Interviewer: What surface of the target, a bacterial AMMECR1 domain-containing protein, does this nanobody cover?

Designer: A stretch of largely nonpolar strands and loops, along with neighboring helices that carry charged side chains. All structures and binding effects here come from a model, with no experiment behind them.

Interviewer: The target sequence is MRLEIHLSILSAAEPMSFYSEEDLVRQLRPGVDGLIMQEGGHRGTFLPSVWESLAEPGDFLLHLKQKSGLASDYWSDSLKVSRYECEYISET

The starting nanobody is QVQLQESGGGLVQAGGSLRLSCAASGQTSSIALMGWFRQAPGKEREFVALITDFGGRTYYADSVQGRFTISRDNAETTVYLQMNSLKPEDTAVYYCAAFVIRVGGGLHPYLYWGQGTQVTVSS

Predicted structure:
């Protein structure tokens, strides 16, 4: 028997709608959301498992900005954020 | 998009150790998950180890659990595989892998591979 690892994206990434950074933070679901952030040529992605290291939504978003090459306090109305869910599956 | 460069392979006697490195370049901020796979002659490529951002989760194949340790540099997109207590059955080409999840990619992550580094364990 061989062990195989599959990363399953349970839902395709969907654009989020938000009126402000505070509104975005309120919409995040710790332990559930994977996020994709984009601002021009700056892009970043976090898996849902990152919530285990960054449990607070504000911290999650702050570090995603840093990974994307943005300042930690960066905000712009042109910022795009999408969310997805995934599951790690490790059997054959 | 993403380029992966492995190093650290070589010939070692059974019971020995090696440390593999994989440096990622290009659009590395889109990498969601990195790790190692291996392929022995005449066999299919198989999972070895995976690590998430911040090293919050690590995953290992049963055959290497307790002997191999995956880690990453906090400041760089570089992952390492410390291989201890090596056995002849660990002989393979080891490939670094990066999983990219992006908008428009559907339900499957994009998967990038390095060129591979040979590990040979003699008895």
């Amino acid at each position: 028997m061989r062990l195989e690892i599959h990363l399953s994206i349970l839902s395709a990434a969907e654009p989020m709608s938000f009126y402000s950074e505070e509104d975005l933070v309120r919409q995040l679901r710790p332990g559930v959301d994977g996020l994709i952030m984009q601002e021009g040529g700056h892009r970043g992605t976090f898996l849902p498992s990152v919530w285990e290291s960054l449990a607070e939504p504000g911290d999650f978003l702050l570090h995603l900005k840093q990974k994307s090459g943005l300042a930690s306090d960066y905000w712009s109305d042109s910022l795009k954020v999408s969310r997805y869910e995934c599951e790690y599956i490790s059997e054959t | 998009q993403v380029q992966l460069q492995e190093s650290g392979g070589g010939l070692v006697q059974a019971g020995g150790s090696l440390r593999l490195s994989c440096a990622a370049s290009g659009q590395t901020s889109s990498i969601a998950l990195m790790g190692w796979f291996r392929q022995a002659p005449g066999k299919e490529r198989e999972f070895v180890a995976l690590i998430t951002d911040f090293g919050g989760r690590t995953y290992y194949a049963d055959s290497v659990q307790g002997r191999f340790t995956i880690s990453r540099d906090n400041a760089e997109t570089t992952v390492y595989l410390q291989m201890n207590s090596l056995k002849p059955e660990d002989t393979a080409v080891y490939y670094c892998a990066a999983f990219v999840i992006r908008v428009g990619g559907g339900l499957h992550p994009y998967l990038y591979w390095g060129q591979g580094t040979q590990v040979t364990v003699s008895s």

Numbering runs sequentially along each chain, with no antibody scheme. Mutations are in the binder, and each variant is compared with the reference, the best design so far. What about F54L/Y59W?

Designer: In CDR2, F54 sits against target F46, V50, S53, L54 and H63, while Y59 touches target Y88. The pair is predicted to be neutral, so the reference stays. Leucine loses S53 and H63, but tryptophan adds target I5, which may compensate.

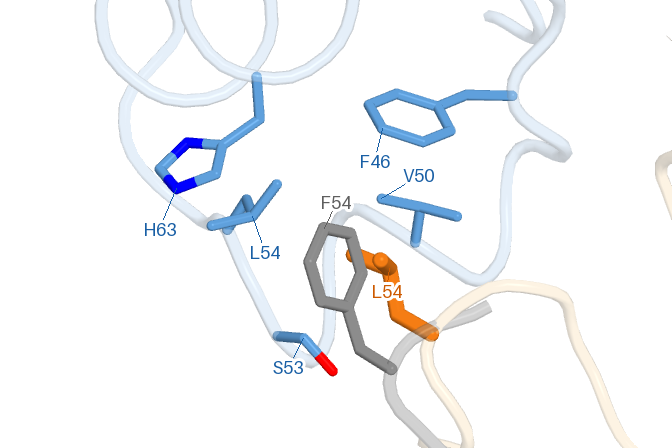
F54L near target F46, V50 and H63, with the old side chain gray, the new one orange and target residues blue. The close-ups each come from a single predicted structure, whose polar contacts are dashed; the text follows the consensus of the predictions, so the two can differ.

Interviewer: And F99A/I101L, in CDR3?

Designer: Both contact target L7; I101 also reaches I9 and Y84, and its backbone hydrogen-bonds to T45. The variant ranks worse. Alanine has no stable contact, leucine loses I9 and the hydrogen bond, and the binder shifts. These side chains probably help seat it on the strands.

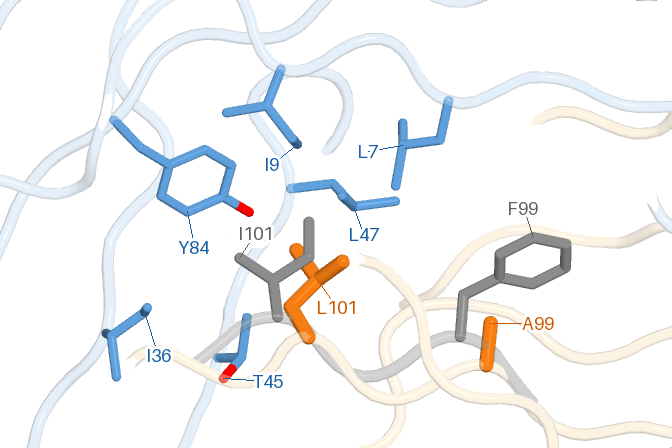
F99A/I101L beside target L7, I9, T45 and Y84.

Interviewer: What happens with L50Y/F54L?

Designer: Binder L50 rests on target I5, and F54 on the patch around target V50. This comes out far behind in the prediction. Tyrosine only grazes I5, leucine again loses S53 and H63, and CDR3 gives up some strand contacts. Since F54L is tolerated alongside Y59W, tyrosine may fit poorly, though it isn't isolated.

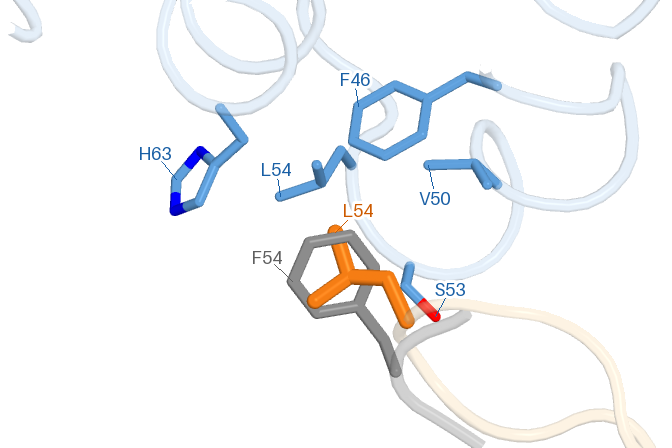
F54L with target F46, V50, S53 and H63.

Interviewer: How does S30F/G56Y fare?

Designer: S30 in CDR1 lightly brushes target R43 and T45, as G56 in CDR2 does E52 and S53. The variant is inferior by the score. Phenylalanine covers target R43, G44 and T45, and tyrosine meets S53, but binder R57, Y59 and I101 each lose a contact. The added bulk may disturb existing packing.

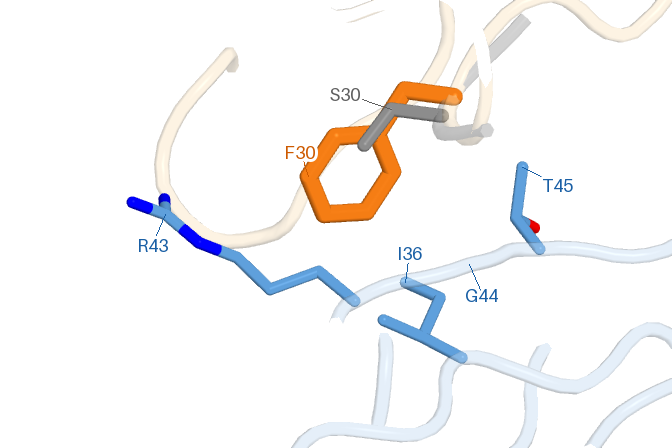
S30F next to target R43, G44 and T45.

Interviewer: Take F54Y/I101A.

Designer: F54 lies against the target's helical patch, and I101 against strand residues L7, I9 and Y84. The change is computed to be strongly unfavorable. The model cannot place the binder reliably, so there are no contacts to interpret. Adding a hydroxyl at one greasy site while trimming the side chain at another could weaken both.

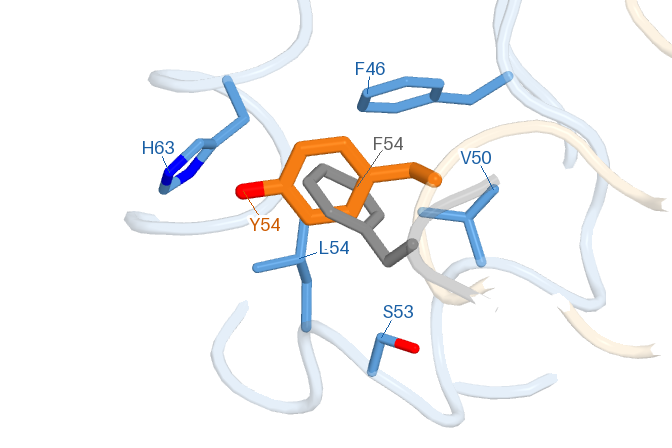
F54Y with target F46, V50, L54 and H63.

Interviewer: What of F54L/R57Y?

Designer: Alongside F54's helical contacts, binder R57 touches target S49 and forms a salt bridge with E52. This variant ranks worse. Leucine keeps only F46 and V50, and tyrosine replaces the salt bridge with a hydrogen bond. Losing the charge pair plausibly matters, as may the reduced packing.

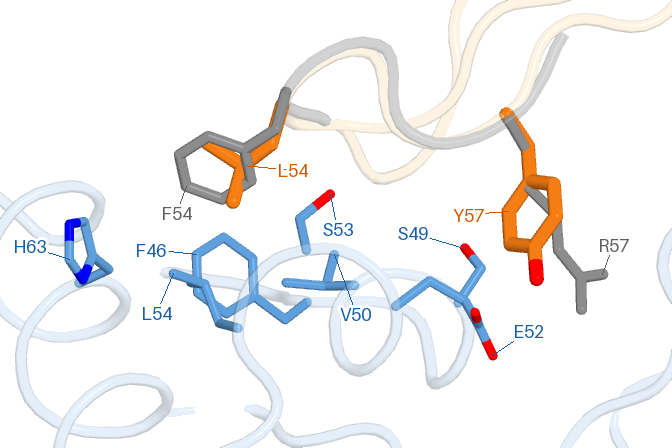
F54L/R57Y near target F46, S49, V50 and E52.

Interviewer: And S29R/F54W?

Designer: Binder S29 hydrogen-bonds to the target backbone at R43 and T45 and touches K67; F54 occupies its usual patch. The pair is predicted to be deleterious. Arginine bonds instead to the backbone of target Q66 and K67. Tryptophan keeps phenylalanine's partners, but binder D53 and R57 lose packing, suggesting that the larger residues displace their neighbors.

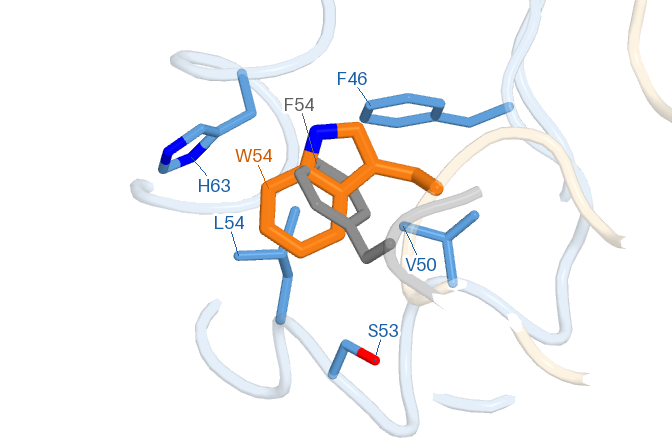
F54W against target F46, V50, S53, L54 and H63.

Interviewer: How about R57K/L107W?

Designer: R57 pairs with target E52, and L107 in CDR3 lies on target I9, S11 and A12. The variant ranks far worse, with no trustworthy binding arrangement. Lysine preserves the charge, so I suspect tryptophan's bulk, but the two effects can't be separated.

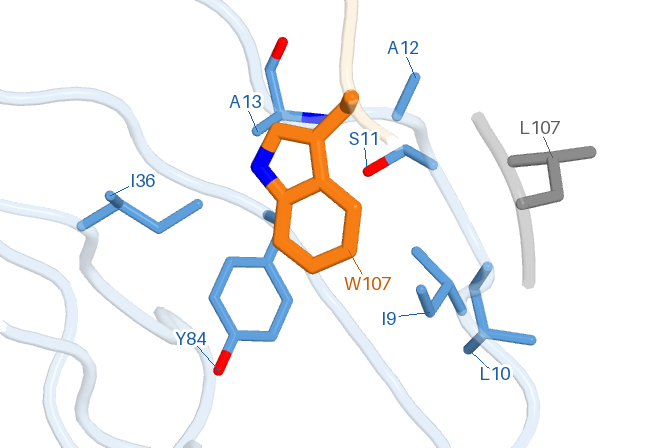
L107W, laid onto the earlier design's pose, near target I9, S11, A12 and Y84.

Interviewer: What does S30D/A32V do in CDR1?

Designer: S30 makes only glancing contact with target R43 and T45, and A32 touches L47. This comes out ahead in the prediction and becomes the reference. Aspartate forms a salt bridge with R43, while valine reaches T45 as well as L47. Charge pairing and a slightly fuller fit could both contribute.

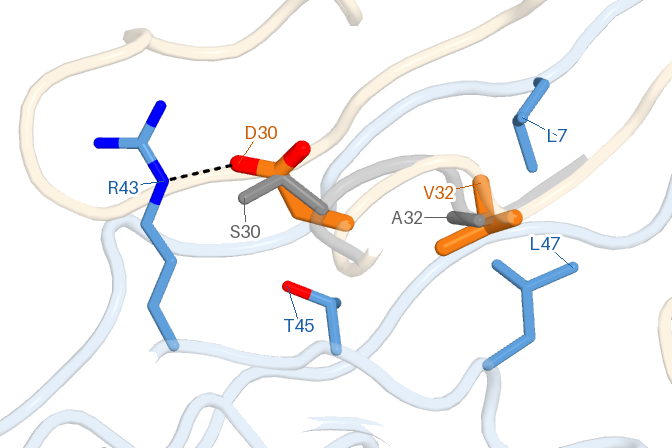
S30D/A32V beside target R43, T45 and L47.

Interviewer: From there, F54L/V103L?

Designer: F54 now contacts target F46, V50, S53 and L54, and V103 in CDR3 touches target I36. The result is inferior by the score. Binder L54 loses F46 and S53, L103 keeps I36, and binder L50 comes away from target I5. Thinner coverage of the helical patch is a plausible cost.

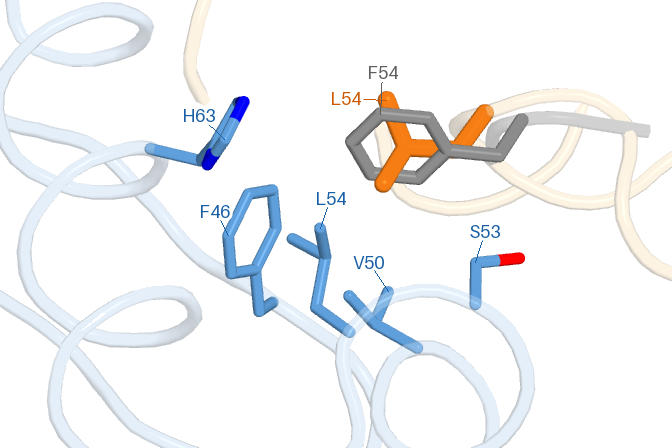
F54L near target F46, V50, S53 and L54.

Interviewer: And V103L/P109E?

Designer: V103 sits on target I36, and P109 on target L7. The combination is predicted to be beneficial and is the new reference. Leucine spans A13 and I36, and binder L33 and L107 gain packing on the strands. Glutamate only skims L7 and I9, so its own contacts explain little. Because V103L appears in both variants, its partner mutation evidently matters.

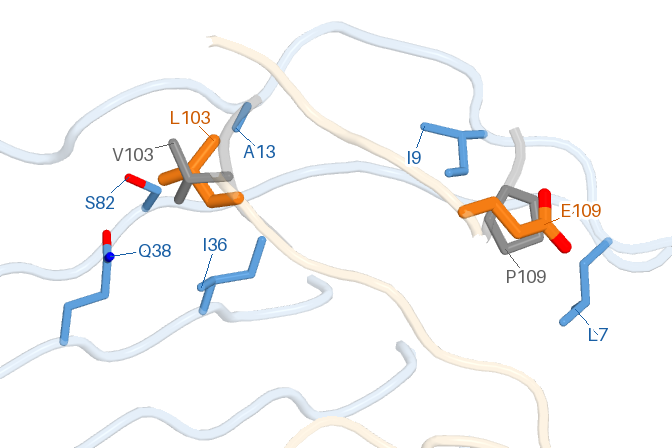
V103L/P109E with target L7, I9, A13 and I36.

Interviewer: What about S29G/R102Q?

Designer: S29 bonds to the target backbone at R43 and T45 and touches K67. R102 in CDR3 presses against target R43, positive beside positive. The variant is superior by the score and is carried forward. Glycine keeps the T45 backbone bond, and neutral glutamine hardly meets R43. Relief of repulsion is the likeliest explanation, although glycine may contribute.

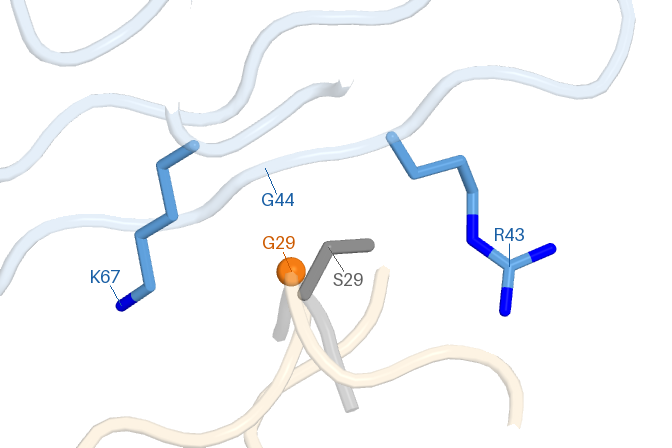
S29G near target R43, G44 and K67.

Interviewer: How does D30N/I101R compare?

Designer: D30 holds the salt bridge to target R43; I101 contacts target L7, T45 and Y84. This is computed to be unfavorable. Asparagine trades the bridge for a hydrogen bond to T45. Arginine retains the backbone bond to T45 but loses L7, and its charge probably suits these nonpolar surroundings poorly.

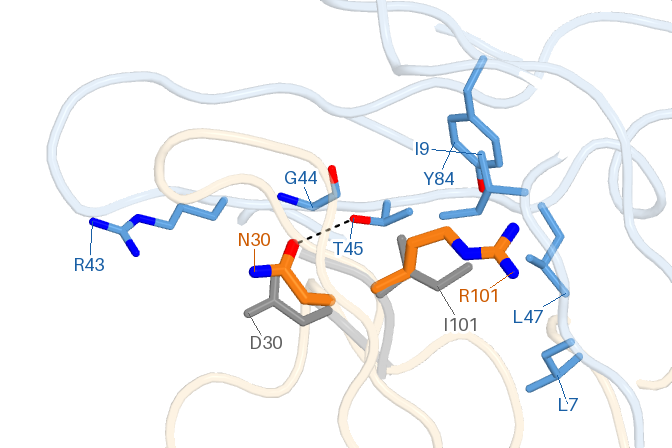
D30N/I101R beside target L7, R43, T45 and Y84.

Interviewer: Consider T52L/I101K.

Designer: T52 in CDR2 scarcely reaches target S49 and I89, while I101 lies on L7, T45 and Y84. The variant falls far behind in the prediction. Leucine gains I89, and lysine meets L47 and Y84 but loses L7. Binder L33, D53 and R57 also shed contacts. Again, a charge in isoleucine's place looks costly, though leucine may share the blame.

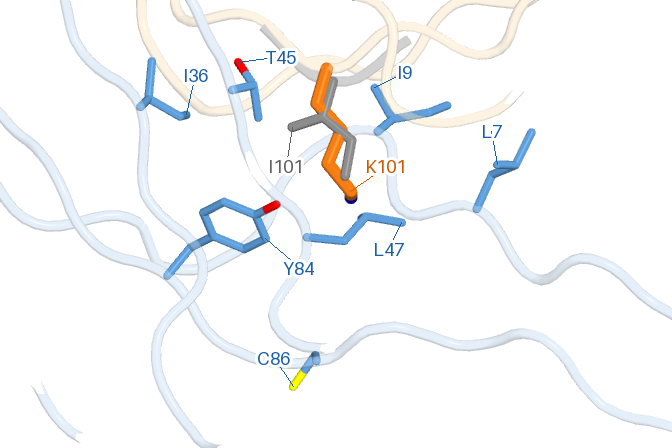
I101K among target L7, T45, L47 and Y84.

Interviewer: And I31D/D53W?

Designer: Both engage target K67, I31 through its backbone and D53 through a salt bridge. D53 also touches target F46 and V50. The pair is predicted to be strongly deleterious. Binder D31 keeps the backbone bond, and tryptophan lies against F46 and K67, but no salt bridge remains. That packing apparently can't make up for the lost charge pair and isoleucine side chain.

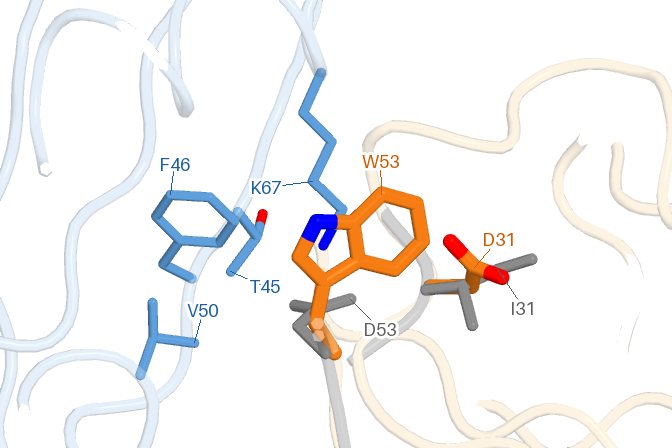
I31D/D53W near target F46, V50 and K67.

Interviewer: What comes of T52F/E109I?

Designer: T52 just brushes target S49 and I89, and E109 in this reference rests on I9. It ranks worse. Phenylalanine gains target L47, S49 and Y88, and isoleucine adds L7, yet binder L33 loses I89 and R57 loses S49. The ring may be crowding out its neighbors.

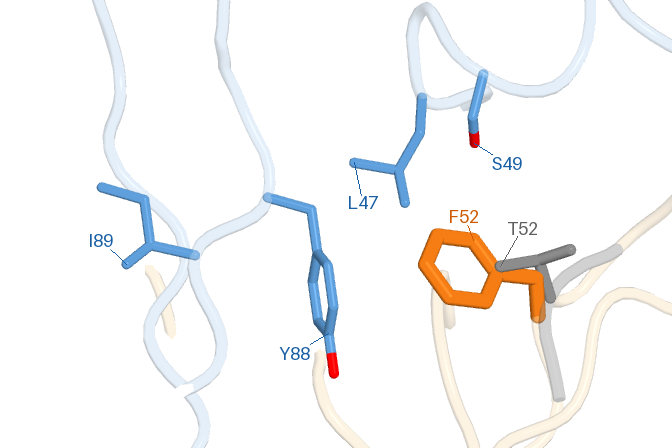
T52F with target L47, S49, Y88 and I89.

Interviewer: How about T52V/F54H?

Designer: T52 has those faint contacts, and F54 covers target F46, V50, S53, L54 and H63. The variant is computed to be unfavorable. Valine makes little contact, while histidine keeps most of the patch and gains a backbone hydrogen bond with S53. Its more polar ring may suit the site less, or threonine's hydroxyl may be missed.

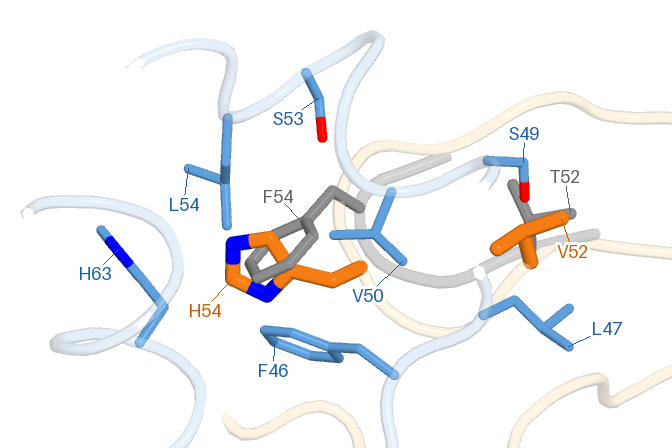
T52V/F54H near target F46, S49, V50 and S53.

Interviewer: And D53H/E109K?

Designer: D53 pairs with target K67 and touches F46 and V50; E109 contacts target I9. This comes out behind in the prediction. Histidine meets F46 and K67 without a salt bridge, while lysine adds packing and a hydrogen bond to the backbone of target L7. As with D53W, the missing charge pair is a likely cost.

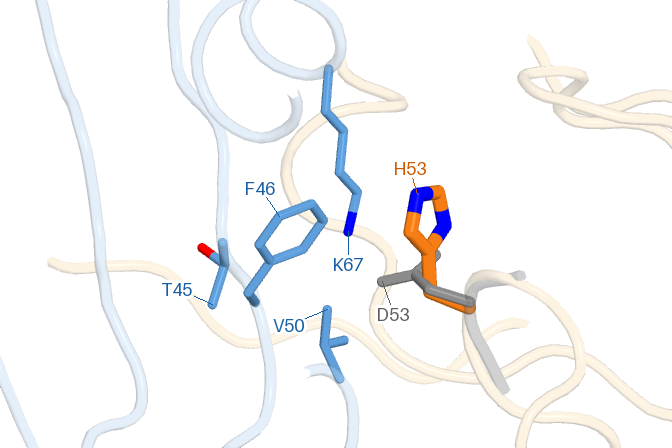
D53H beside target F46, V50 and K67.

Interviewer: What happens with L33F/L107R?

Designer: L33 in CDR1 spans target L7, L47 and I89, and L107 covers I9, A13 and Y84. The variant is far inferior by the score. Phenylalanine keeps only L7, and arginine finds no lasting partner. Both sites seem to suit leucine's compact, nonpolar shape.

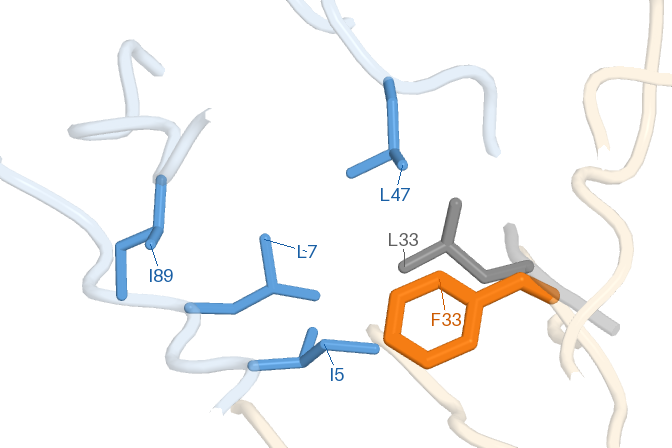
L33F near target L7, L47 and I89.

Interviewer: Which design stands best overall?

Designer: The one carrying S29G/S30D/A32V/R102Q/V103L/P109E. It ranks far better than the start, and its interface is confidently predicted.

Its sequence is QVQLQESGGGLVQAGGSLRLSCAASGQTGDIVLMGWFRQAPGKEREFVALITDFGGRTYYADSVQGRFTISRDNAETTVYLQMNSLKPEDTAVYYCAAFVIQLGGGLHEYLYWGQGTQVTVSS

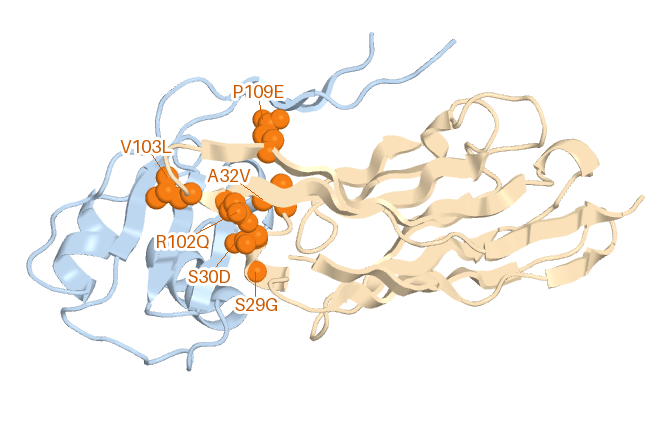
The final complex, with the target pale blue, the binder pale orange and side chains that differ from the start as orange spheres.

Interviewer: So what does this target want from a binder?

Designer: The predictions favor medium-sized aliphatic side chains over its strands and loops: binder V32 and L33 around target L47, L50 on I5, I101 on L7 and Y84, and L103 and L107 around A13. They also favor phenylalanine at binder 54 against the helical patch, though leucine is tolerated in one pairing.

Around that packing, they favor complementary charges: binder D30 with target R43, D53 with K67, and R57 with E52. A neutral residue at binder 102 avoids repelling R43, and glycine at 29 suffices for the backbone bond to T45.

Since mutations come in pairs, individual preferences remain inferences. Still, the predictions argue against breaking those salt bridges, putting positive charges at binder 101 or 107, and adding bulk at 30, 33, 50 or 52, where a larger side chain tends to come with lost contacts elsewhere.